# Mutating a minibinder against a Vibrio PilZ domain-containing protein

The target is a PilZ domain-containing protein from Vibrio.

Target sequence: MLKSTTFLSGAIAEKATQQRAYYRLQYPSCARPSLLISGTRYLVSELSEQGLRLLKAHHSLDAVGVKVRGELSLHDNTELSLAGHVIRMEEKEVIVKLDAGPSFKNMLDEQRFMRSNYPEIT

Starting binder: NFDLFPENMSDEEIERYEDIAYALWLLSQRVGGEEGKRLAEMARQLQVALFPEINEADEDDDV

The two are predicted to dock like this:
Amino acid sequence: MLKSTTFLSGAIAEKATQQRAYYRLQYPSCARPSLLISGTRYLVSELSEQGLRLLKAHHSLDAVGVKVRGELSLHDNTELSLAGHVIRMEEKEVIVKLDAGPSFKNMLDEQRFMRSNYPEIT
Amino acid sequence: NFDLFPENMSDEEIERYEDIAYALWLLSQRVGGEEGKRLAEMARQLQVALFPEINEADEDDDV
Repeated sequence: MLKSTTFLSGAIAEKATQQRAYYRLQYPSCARPSLLISGTRYLVSELSEQGLRLLKAHHSLDAVGVKVRGELSLHDNTELSLAGHVIRMEEKEVIVKLDAGPSFKNMLDEQRFMRSNYPEIT
Repeated sequence: NFDLFPENMSDEEIERYEDIAYALWLLSQRVGGEEGKRLAEMARQLQVALFPEINEADEDDDV
């Protein structure tokens, strides 16, 4: 009994450690949408229900904990009001954790659009 | 088992599974509570399993 339950739990846990809990959409460079924060546009390189990555283009958003609130248009013209804060700074990107992010449906529709219009070639 | 998805599924097959994931998510929103949370988790797991190469941890996502 316990071995069978442990094995099933272990198999699910192993799968989860190889895959994320939330789908993360990585945008090709030619199709990165812009997050508009107080009149400044930041290219979004990655989006999920729980977070996003912004390319550094300005010297704002320069510390962990900085609040982020902005508007994003998805490729299907869905308009989103996103809110969160910076949790990590990298050389070229700023990582933001969202407390008001895209819904599951938003992510599914955006992924479908990207797959149909920007198929992986390589 | 989501690991059994064919590697070269057609666009129609992928869309069918995506529609199933969306239906699970819609049900999760109506059920609510712990049962709803588990249904939403299942919907996300199905979506992630459809695109395992994009959603595996890799050097581009390391921090």

All structures and outcomes here are computed predictions, and none has been confirmed by experiment.

## Q47M/V63I

Gln47, in the binder's second helix, rests against target Tyr23 and Phe104, while the terminal Val63 has no steady partner. The pair of mutations is expected to enhance affinity, and this mutant becomes the incumbent.

Met47 keeps both aromatic contacts and adds target Leu108. Ile63 settles against target Gly51, Leu52, Ile95 and Lys97, with a backbone hydrogen bond to Ser48. Both plausibly bury more nonpolar surface, though their contributions cannot be separated.

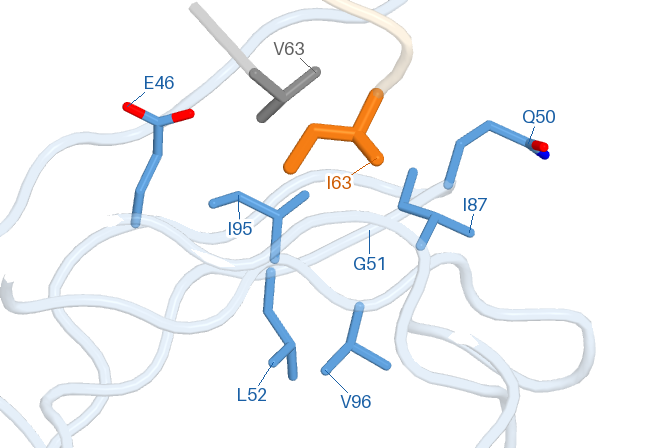
V63I near target Gly51, Leu52 and Ile95, with the old binder overlaid on the new pose (old side chain gray, new orange, target residues blue). These views use one predicted model apiece and draw its polar contacts as dashes; the text follows the consensus of the predictions, so the two can differ.

## W25L/R44K

Binder Trp25, in the first helix, touches target Phe104. Arg44, in the second, lies against target Tyr22 and Phe104 and forms a salt bridge with Glu49. The predicted effect is strongly negative.

Leu25 reaches target Phe104, Lys105 and Leu108. Lys44 keeps the salt bridge but leaves target Tyr22, and binder Glu15 and Glu18 lose their bonds to target Arg112. Lysine may be a poor substitute for arginine's flat guanidinium group beside aromatic rings.

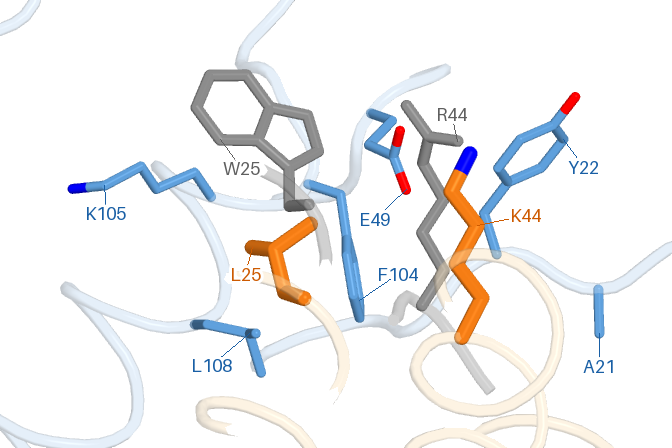
R44K and W25L with target Tyr22, Glu49, Phe104 and Leu108.

## D3V/A21F

The binder's loop residue Asp3 has no lasting contact, and Ala21 in the first helix only grazes target Phe104. This mutant comes out far behind in the prediction.

Val3 stays unengaged. Phe21 reaches target Leu108, but the binder shifts and its Phe51 loses target Tyr23 and Gln111. The added ring probably needs more room than the original pose allows.

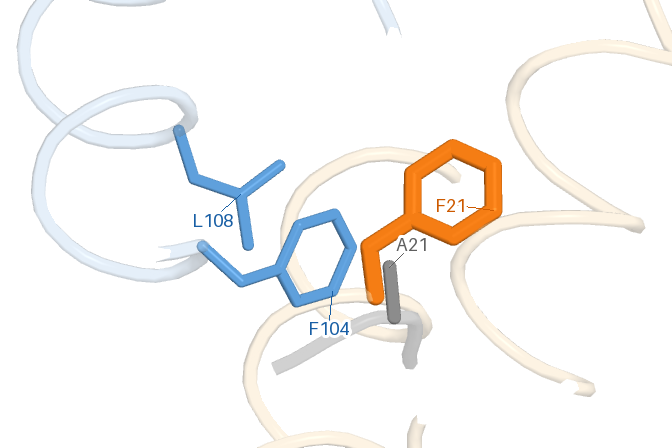
A21F beside target Phe104 and Leu108.

## E18W/M47D

Glu18, in the binder's first helix, pairs with target Arg112 and Arg115, and Met47 covers target Tyr23, Phe104 and Leu108. The mutations are expected to reduce affinity.

Trp18 lies along target Leu108 and both arginines without balancing their charge. Asp47 hydrogen bonds to target Gln111 but gives up Leu108. Lost salt bridges and a carboxylate in a nonpolar patch are both plausible costs.

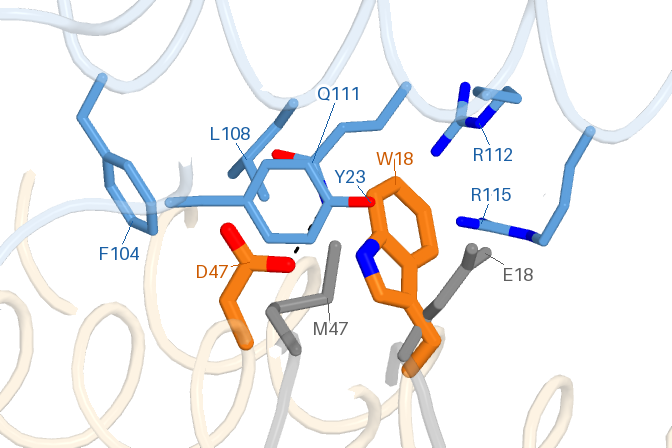
E18W and M47D with target Tyr23, Phe104, Arg112 and Arg115.

## A43L/R44E

Binder Ala43 sits against target Phe104, next to the bridge from binder Arg44 to target Glu49. The prediction puts this mutant far behind the incumbent.

It has no reliable pose, so new contacts cannot be read. Glu44 would presumably repel target Glu49, and leucine may crowd Phe104.

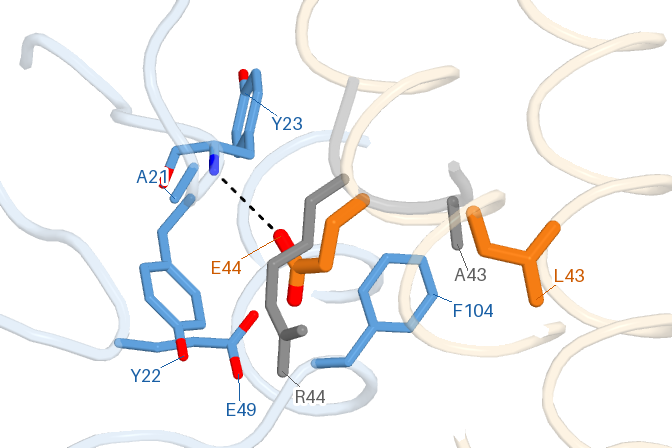
R44E and A43L with target Tyr22, Glu49 and Phe104.

## R44V/D62F

Both binder residues form salt bridges, Arg44 with target Glu49 and the tail's Asp62 with target Arg88. Asp62 also touches target Ile87. A large reduction in affinity is expected.

Val44 still meets target Tyr22 and Phe104, but Phe62 moves to target Gln19 in a shifted pose, and binder Ile63 loses target Gly51 and Leu52. Removing two charge pairs likely loosens both helix and tail.

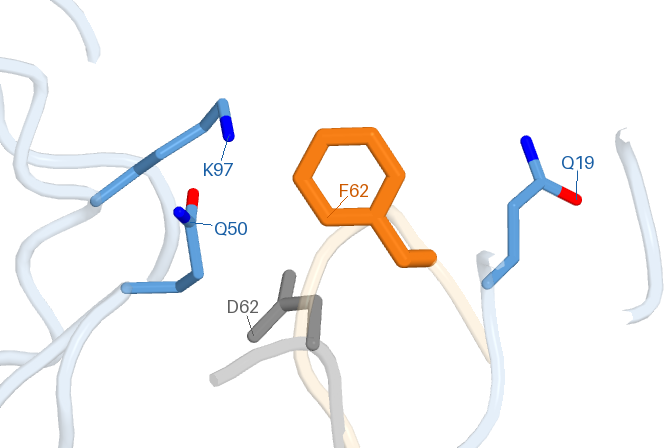
D62F with target Gln19, Gln50 and Lys97, the old binder overlaid on the new pose.

## I14E/A43M/R44V

In the incumbent, Ile14 touches target Arg115, while Ala43 and Arg44 share target Phe104. The predicted effect is negative by a wide margin.

No dependable pose emerges. Crowding at position 43 and loss of the arginine could explain this, but Glu14 may contribute too.

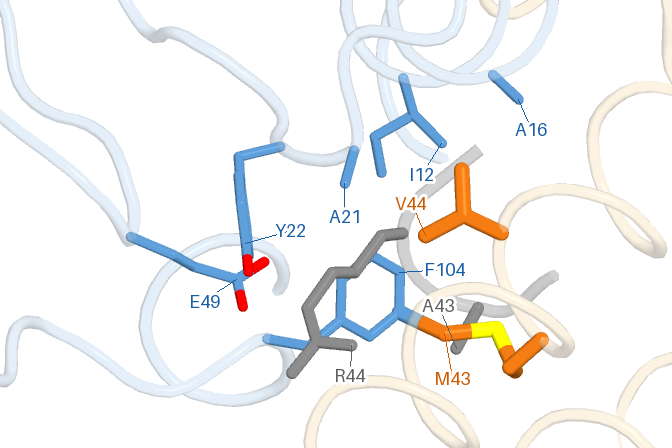
R44V and A43M with target Tyr22, Glu49 and Phe104.

## A21W/E56Y/I63E

Binder Ala21 skims target Phe104, Glu56 makes a backbone hydrogen bond to target Arg20, and Ile63 nestles by target Leu52 and Ile95. Together the mutations are expected to reduce affinity sharply.

The binder's placement becomes uncertain. A charge in Ile63's largely nonpolar site and a bulky ring at position 21 are the likeliest liabilities.

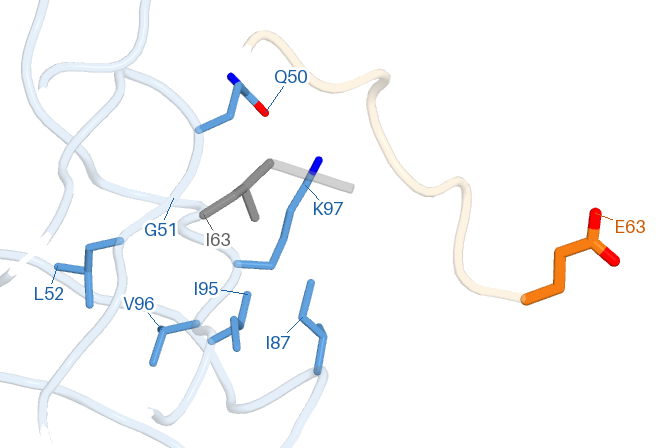
I63E overlaid on the earlier pose, near target Leu52, Ile95 and Lys97.

## A21K/N55A

Binder Ala21 lies at the edge of target Phe104. The loop residue Asn55 leans on target Tyr23 and Arg24 and hydrogen bonds to the backbones of Arg20 and Arg24. This mutant falls far behind in the prediction.

The modelled complex is too uncertain to interpret. Alanine lacks the amide that probably helps pin the loop, and a long, charged lysine may fit poorly at position 21.

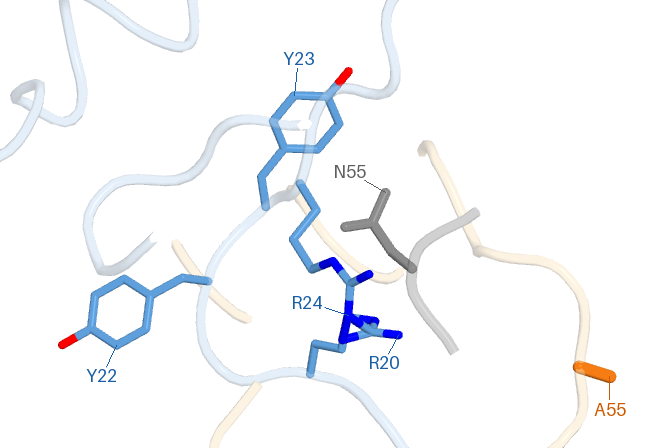
N55A overlaid on the earlier pose, near target Arg20, Tyr23 and Arg24.

## E18W/N55M

Binder Glu18 bridges target Arg112 and Arg115, and Asn55 holds the target backbone at Arg20 and Arg24. The predicted effect is negative.

In a shifted pose, Trp18 contacts target Leu108 and Arg112 and hydrogen bonds to Gln111, whereas Met55 only brushes target Gln26. The extra packing apparently fails to repay the lost polar interactions.

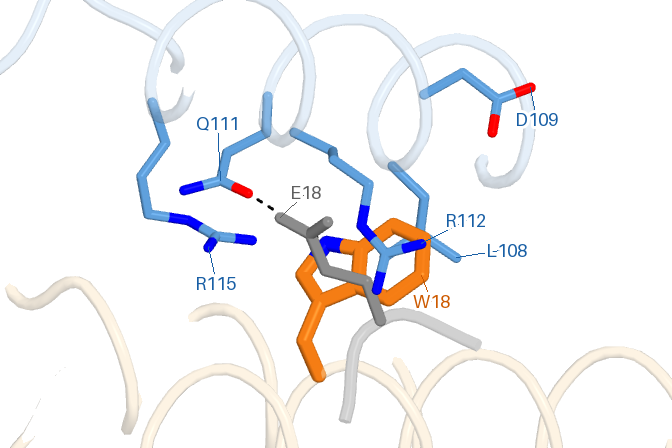
E18W among target Leu108, Gln111, Arg112 and Arg115.

## A43W/D61Y

Binder Ala43 abuts target Phe104, and Asp61 in the tail pairs with target Arg20 and Arg24. Affinity is expected to drop steeply.

The prediction finds no convincing pose. Tryptophan is probably too large where the helix approaches the target, and tyrosine removes a charge suited to the two arginines.

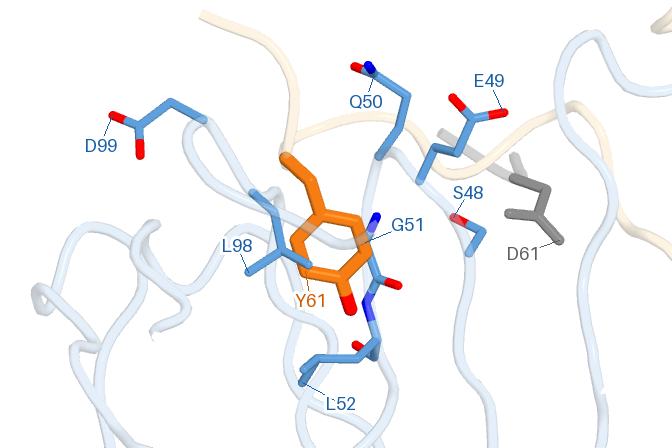
D61Y overlaid on the earlier pose, with target Ser48, Glu49 and Gln50.

## Y22L/V48I/F51Y

The binder's Tyr22 touches target Lys105 and Leu108, Val48 touches target Gln19 and Tyr23, and Phe51 touches target Tyr23 and Gln111. This mutant comes out ahead in the prediction and becomes the incumbent.

Leu22 retains target Lys105, and Tyr51 keeps the partners of Phe51. Ile48 now spans target Arg20, Tyr22 and Tyr23, while binder Met47 gains target Gln111. Isoleucine's extra carbon may fill the space against the target loop better, although any of the three mutations could be responsible.

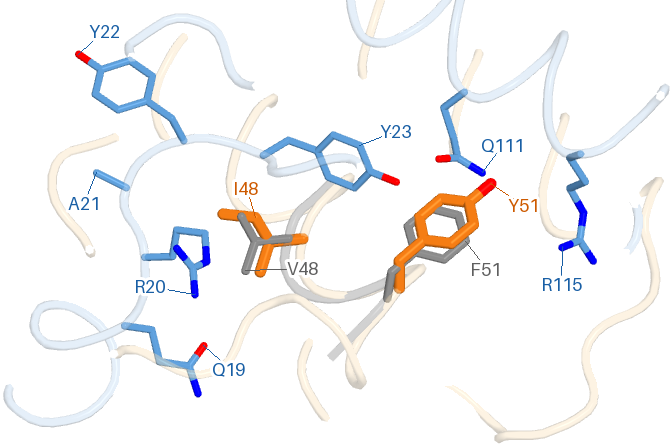
V48I and F51Y with target Arg20, Tyr22, Tyr23 and Gln111.

## M47L/I63V

Binder Met47 now contacts target Tyr23, Phe104, Leu108 and Gln111, and Ile63 contacts target Gly51, Ile95 and Lys97. Predicted affinity is essentially unchanged, so the incumbent stays.

Leu47 keeps all but target Gln111. Val63 holds the same site and adds a backbone hydrogen bond to target Arg24. Both positions seem to tolerate similar aliphatic side chains, which suggests that the first mutant's gain need not depend on isoleucine.

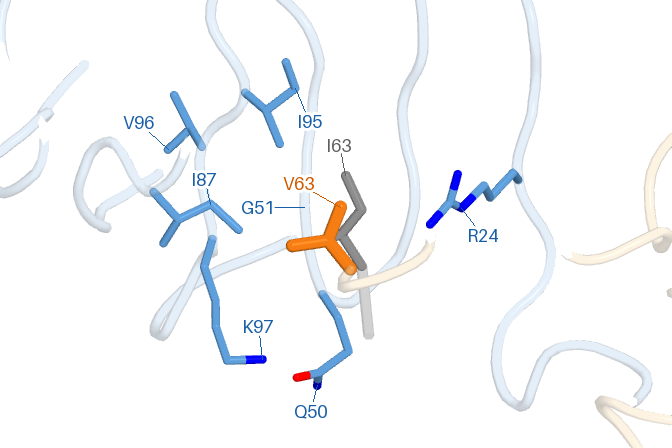
I63V with target Arg24, Gly51, Ile95 and Lys97.

## R44M/I48Y/D62T

Binder Arg44 pairs with target Glu49, Ile48 lies on target Arg20, Tyr22 and Tyr23, and Asp62 has a backbone hydrogen bond to target Lys97. The predicted effect is large and negative.

The pose moves. Met44 keeps the aromatic contacts without the salt bridge, Tyr48 meets target Tyr22 and the backbone of Ala21, and Thr62 hardly reaches target Ile87 and Arg88. Lost charge at 44 and excess bulk at 48 are reasonable suspects.

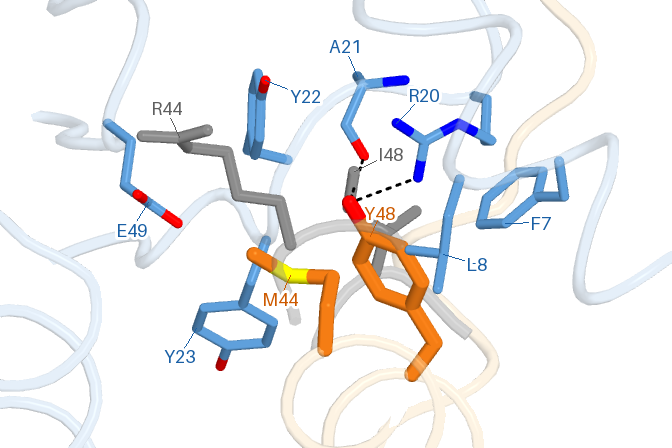
I48Y and R44M with target Ala21, Tyr22 and Glu49.

## E18H/M47I/Y51S

Binder Glu18 forms a salt bridge with target Arg112, while Met47 and Tyr51 both touch target Tyr23 and Gln111. The mutant comes out about level in the prediction and is not carried forward.

The binder shifts, with His18 against target Leu108 and Arg112 and hydrogen bonded to Gln111. Ile47 retains target Tyr23 and Phe104, and Ser51 still reaches that tyrosine. A new salt bridge from binder Glu15 to target Arg112 may offset the one lost.

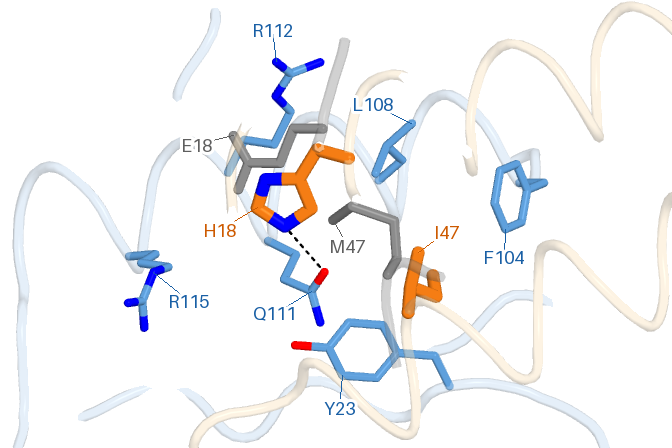
M47I and E18H with target Tyr23, Phe104, Gln111 and Arg112.

## I48F/I63A

Binder Ile48 fits against target Arg20, Tyr22 and Tyr23, and Ile63 against target Gly51, Ile95 and Lys97. These mutations are expected to reduce affinity substantially.

Phe48 trades target Arg20 for Ala21, and binder Gln45 loses its hydrogen bond to the target's Arg20 backbone. Ala63 makes only glancing contact. The ring may be too large for one site and the methyl group too small for the other.

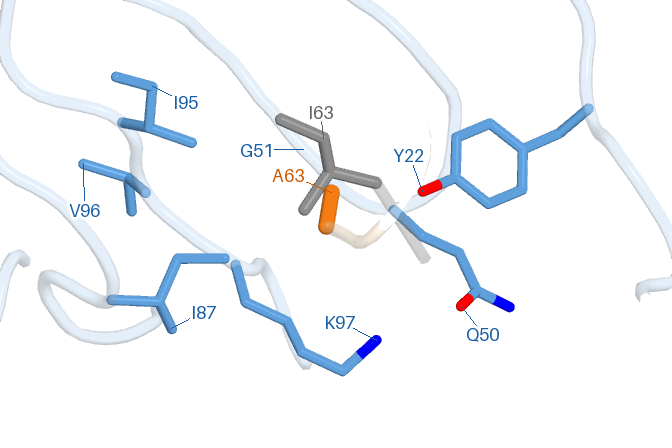
I63A with target Gly51, Ile87, Ile95 and Lys97.

## R44K/I54L

Binder Arg44 engages target Tyr22, Phe104 and Glu49, and the loop residue Ile54 touches target Gln26. The mutant trails far behind in the prediction.

Lys44 keeps both rings but misses the salt bridge, and Leu54 makes a backbone hydrogen bond to target Gln26. Binder Gln45 again lets go of target Arg20. Since W25L/R44K fares badly even with the bridge intact, arginine's shape probably matters along with its charge.

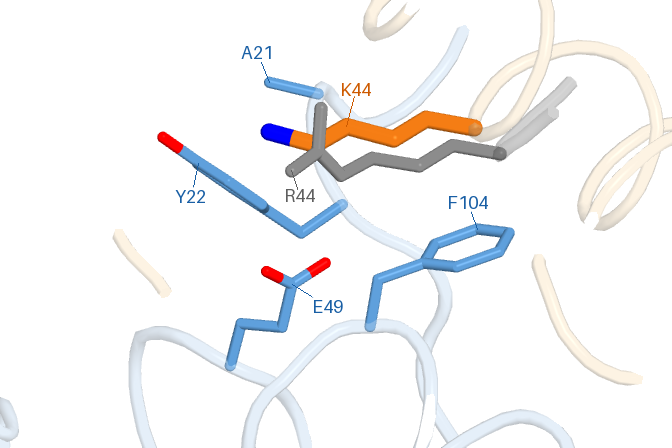
R44K with target Tyr22, Glu49 and Phe104.

## D11Q/M47V

Asp11, in the binder's first helix, pairs with target Arg115, and Met47 spans target Tyr23, Phe104, Leu108 and Gln111. The predicted effect is neutral, leaving the incumbent in place.

Gln11 scarcely meets target Arg115, and Val47 keeps only the two aromatic partners. This suggests that the salt bridge is dispensable and that nonpolar contact with those rings is the main job of position 47.

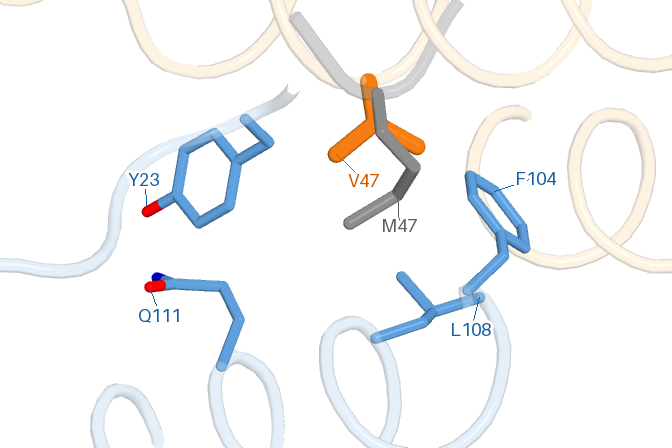
M47V with target Tyr23, Phe104, Leu108 and Gln111.

## F5D/E56P

Both positions lie in binder loops, where Phe5 has no stable target contact and Glu56 now only brushes target Arg24. The predicted effect is positive, and this mutant becomes the incumbent.

Asp5 remains unengaged, Pro56 lightly touches target Arg20 and Arg24, and binder Asn55 gains packing against that Arg20. The contacts explain little of the gain. Proline may stiffen the loop, but Asp5 could also contribute.

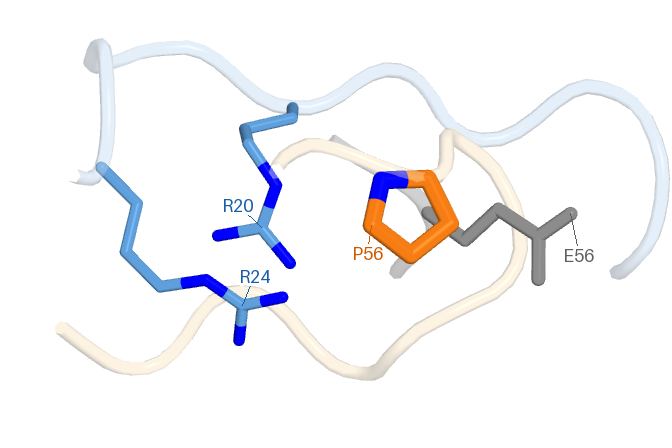
E56P beside target Arg20 and Arg24.

## The final design and what the target favors

The best design carries F5D/Y22L/Q47M/V48I/F51Y/E56P/V63I. It comes out far ahead of the start in the prediction, with a confidently modelled interface.

Final binder: NFDLDPENMSDEEIERYEDIALALWLLSQRVGGEEGKRLAEMARQLMIALYPEINPADEDDDI

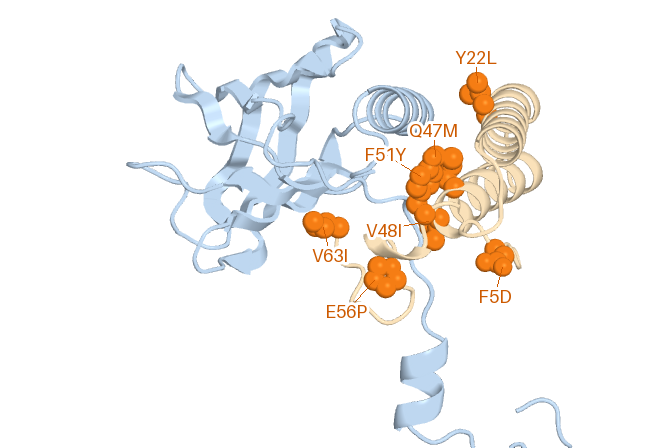
The whole final complex, target pale blue and binder pale orange, with side chains that differ from the start as orange spheres.

The predictions favor a binder helix fitted closely against target Tyr22, Tyr23 and Phe104. Binder Arg44 is the strongest candidate for an anchor, combining aromatic packing with a salt bridge to target Glu49. Every mutant that replaces it falls far behind, though always with other mutations present. Nearby, binder position 47 suits methionine or an aliphatic residue, and position 48 suits isoleucine rather than an aromatic ring.

Around this core, the favored binder keeps Trp25 on target Phe104 and Lys105, with acidic side chains facing target Arg112 and Arg115, although individual salt bridges there appear replaceable. Its tail uses Asn55 to hold the target backbone, Asp61 and Asp62 to meet target arginines, and isoleucine or valine at 63 to cover target Ile95.

The predictions argue against enlarging binder Ala21 or Ala43, placing tryptophan at 18, putting an acid at 47 or 63, or trimming 63 to alanine. Each of these preferences is inferred from mutations made in combination.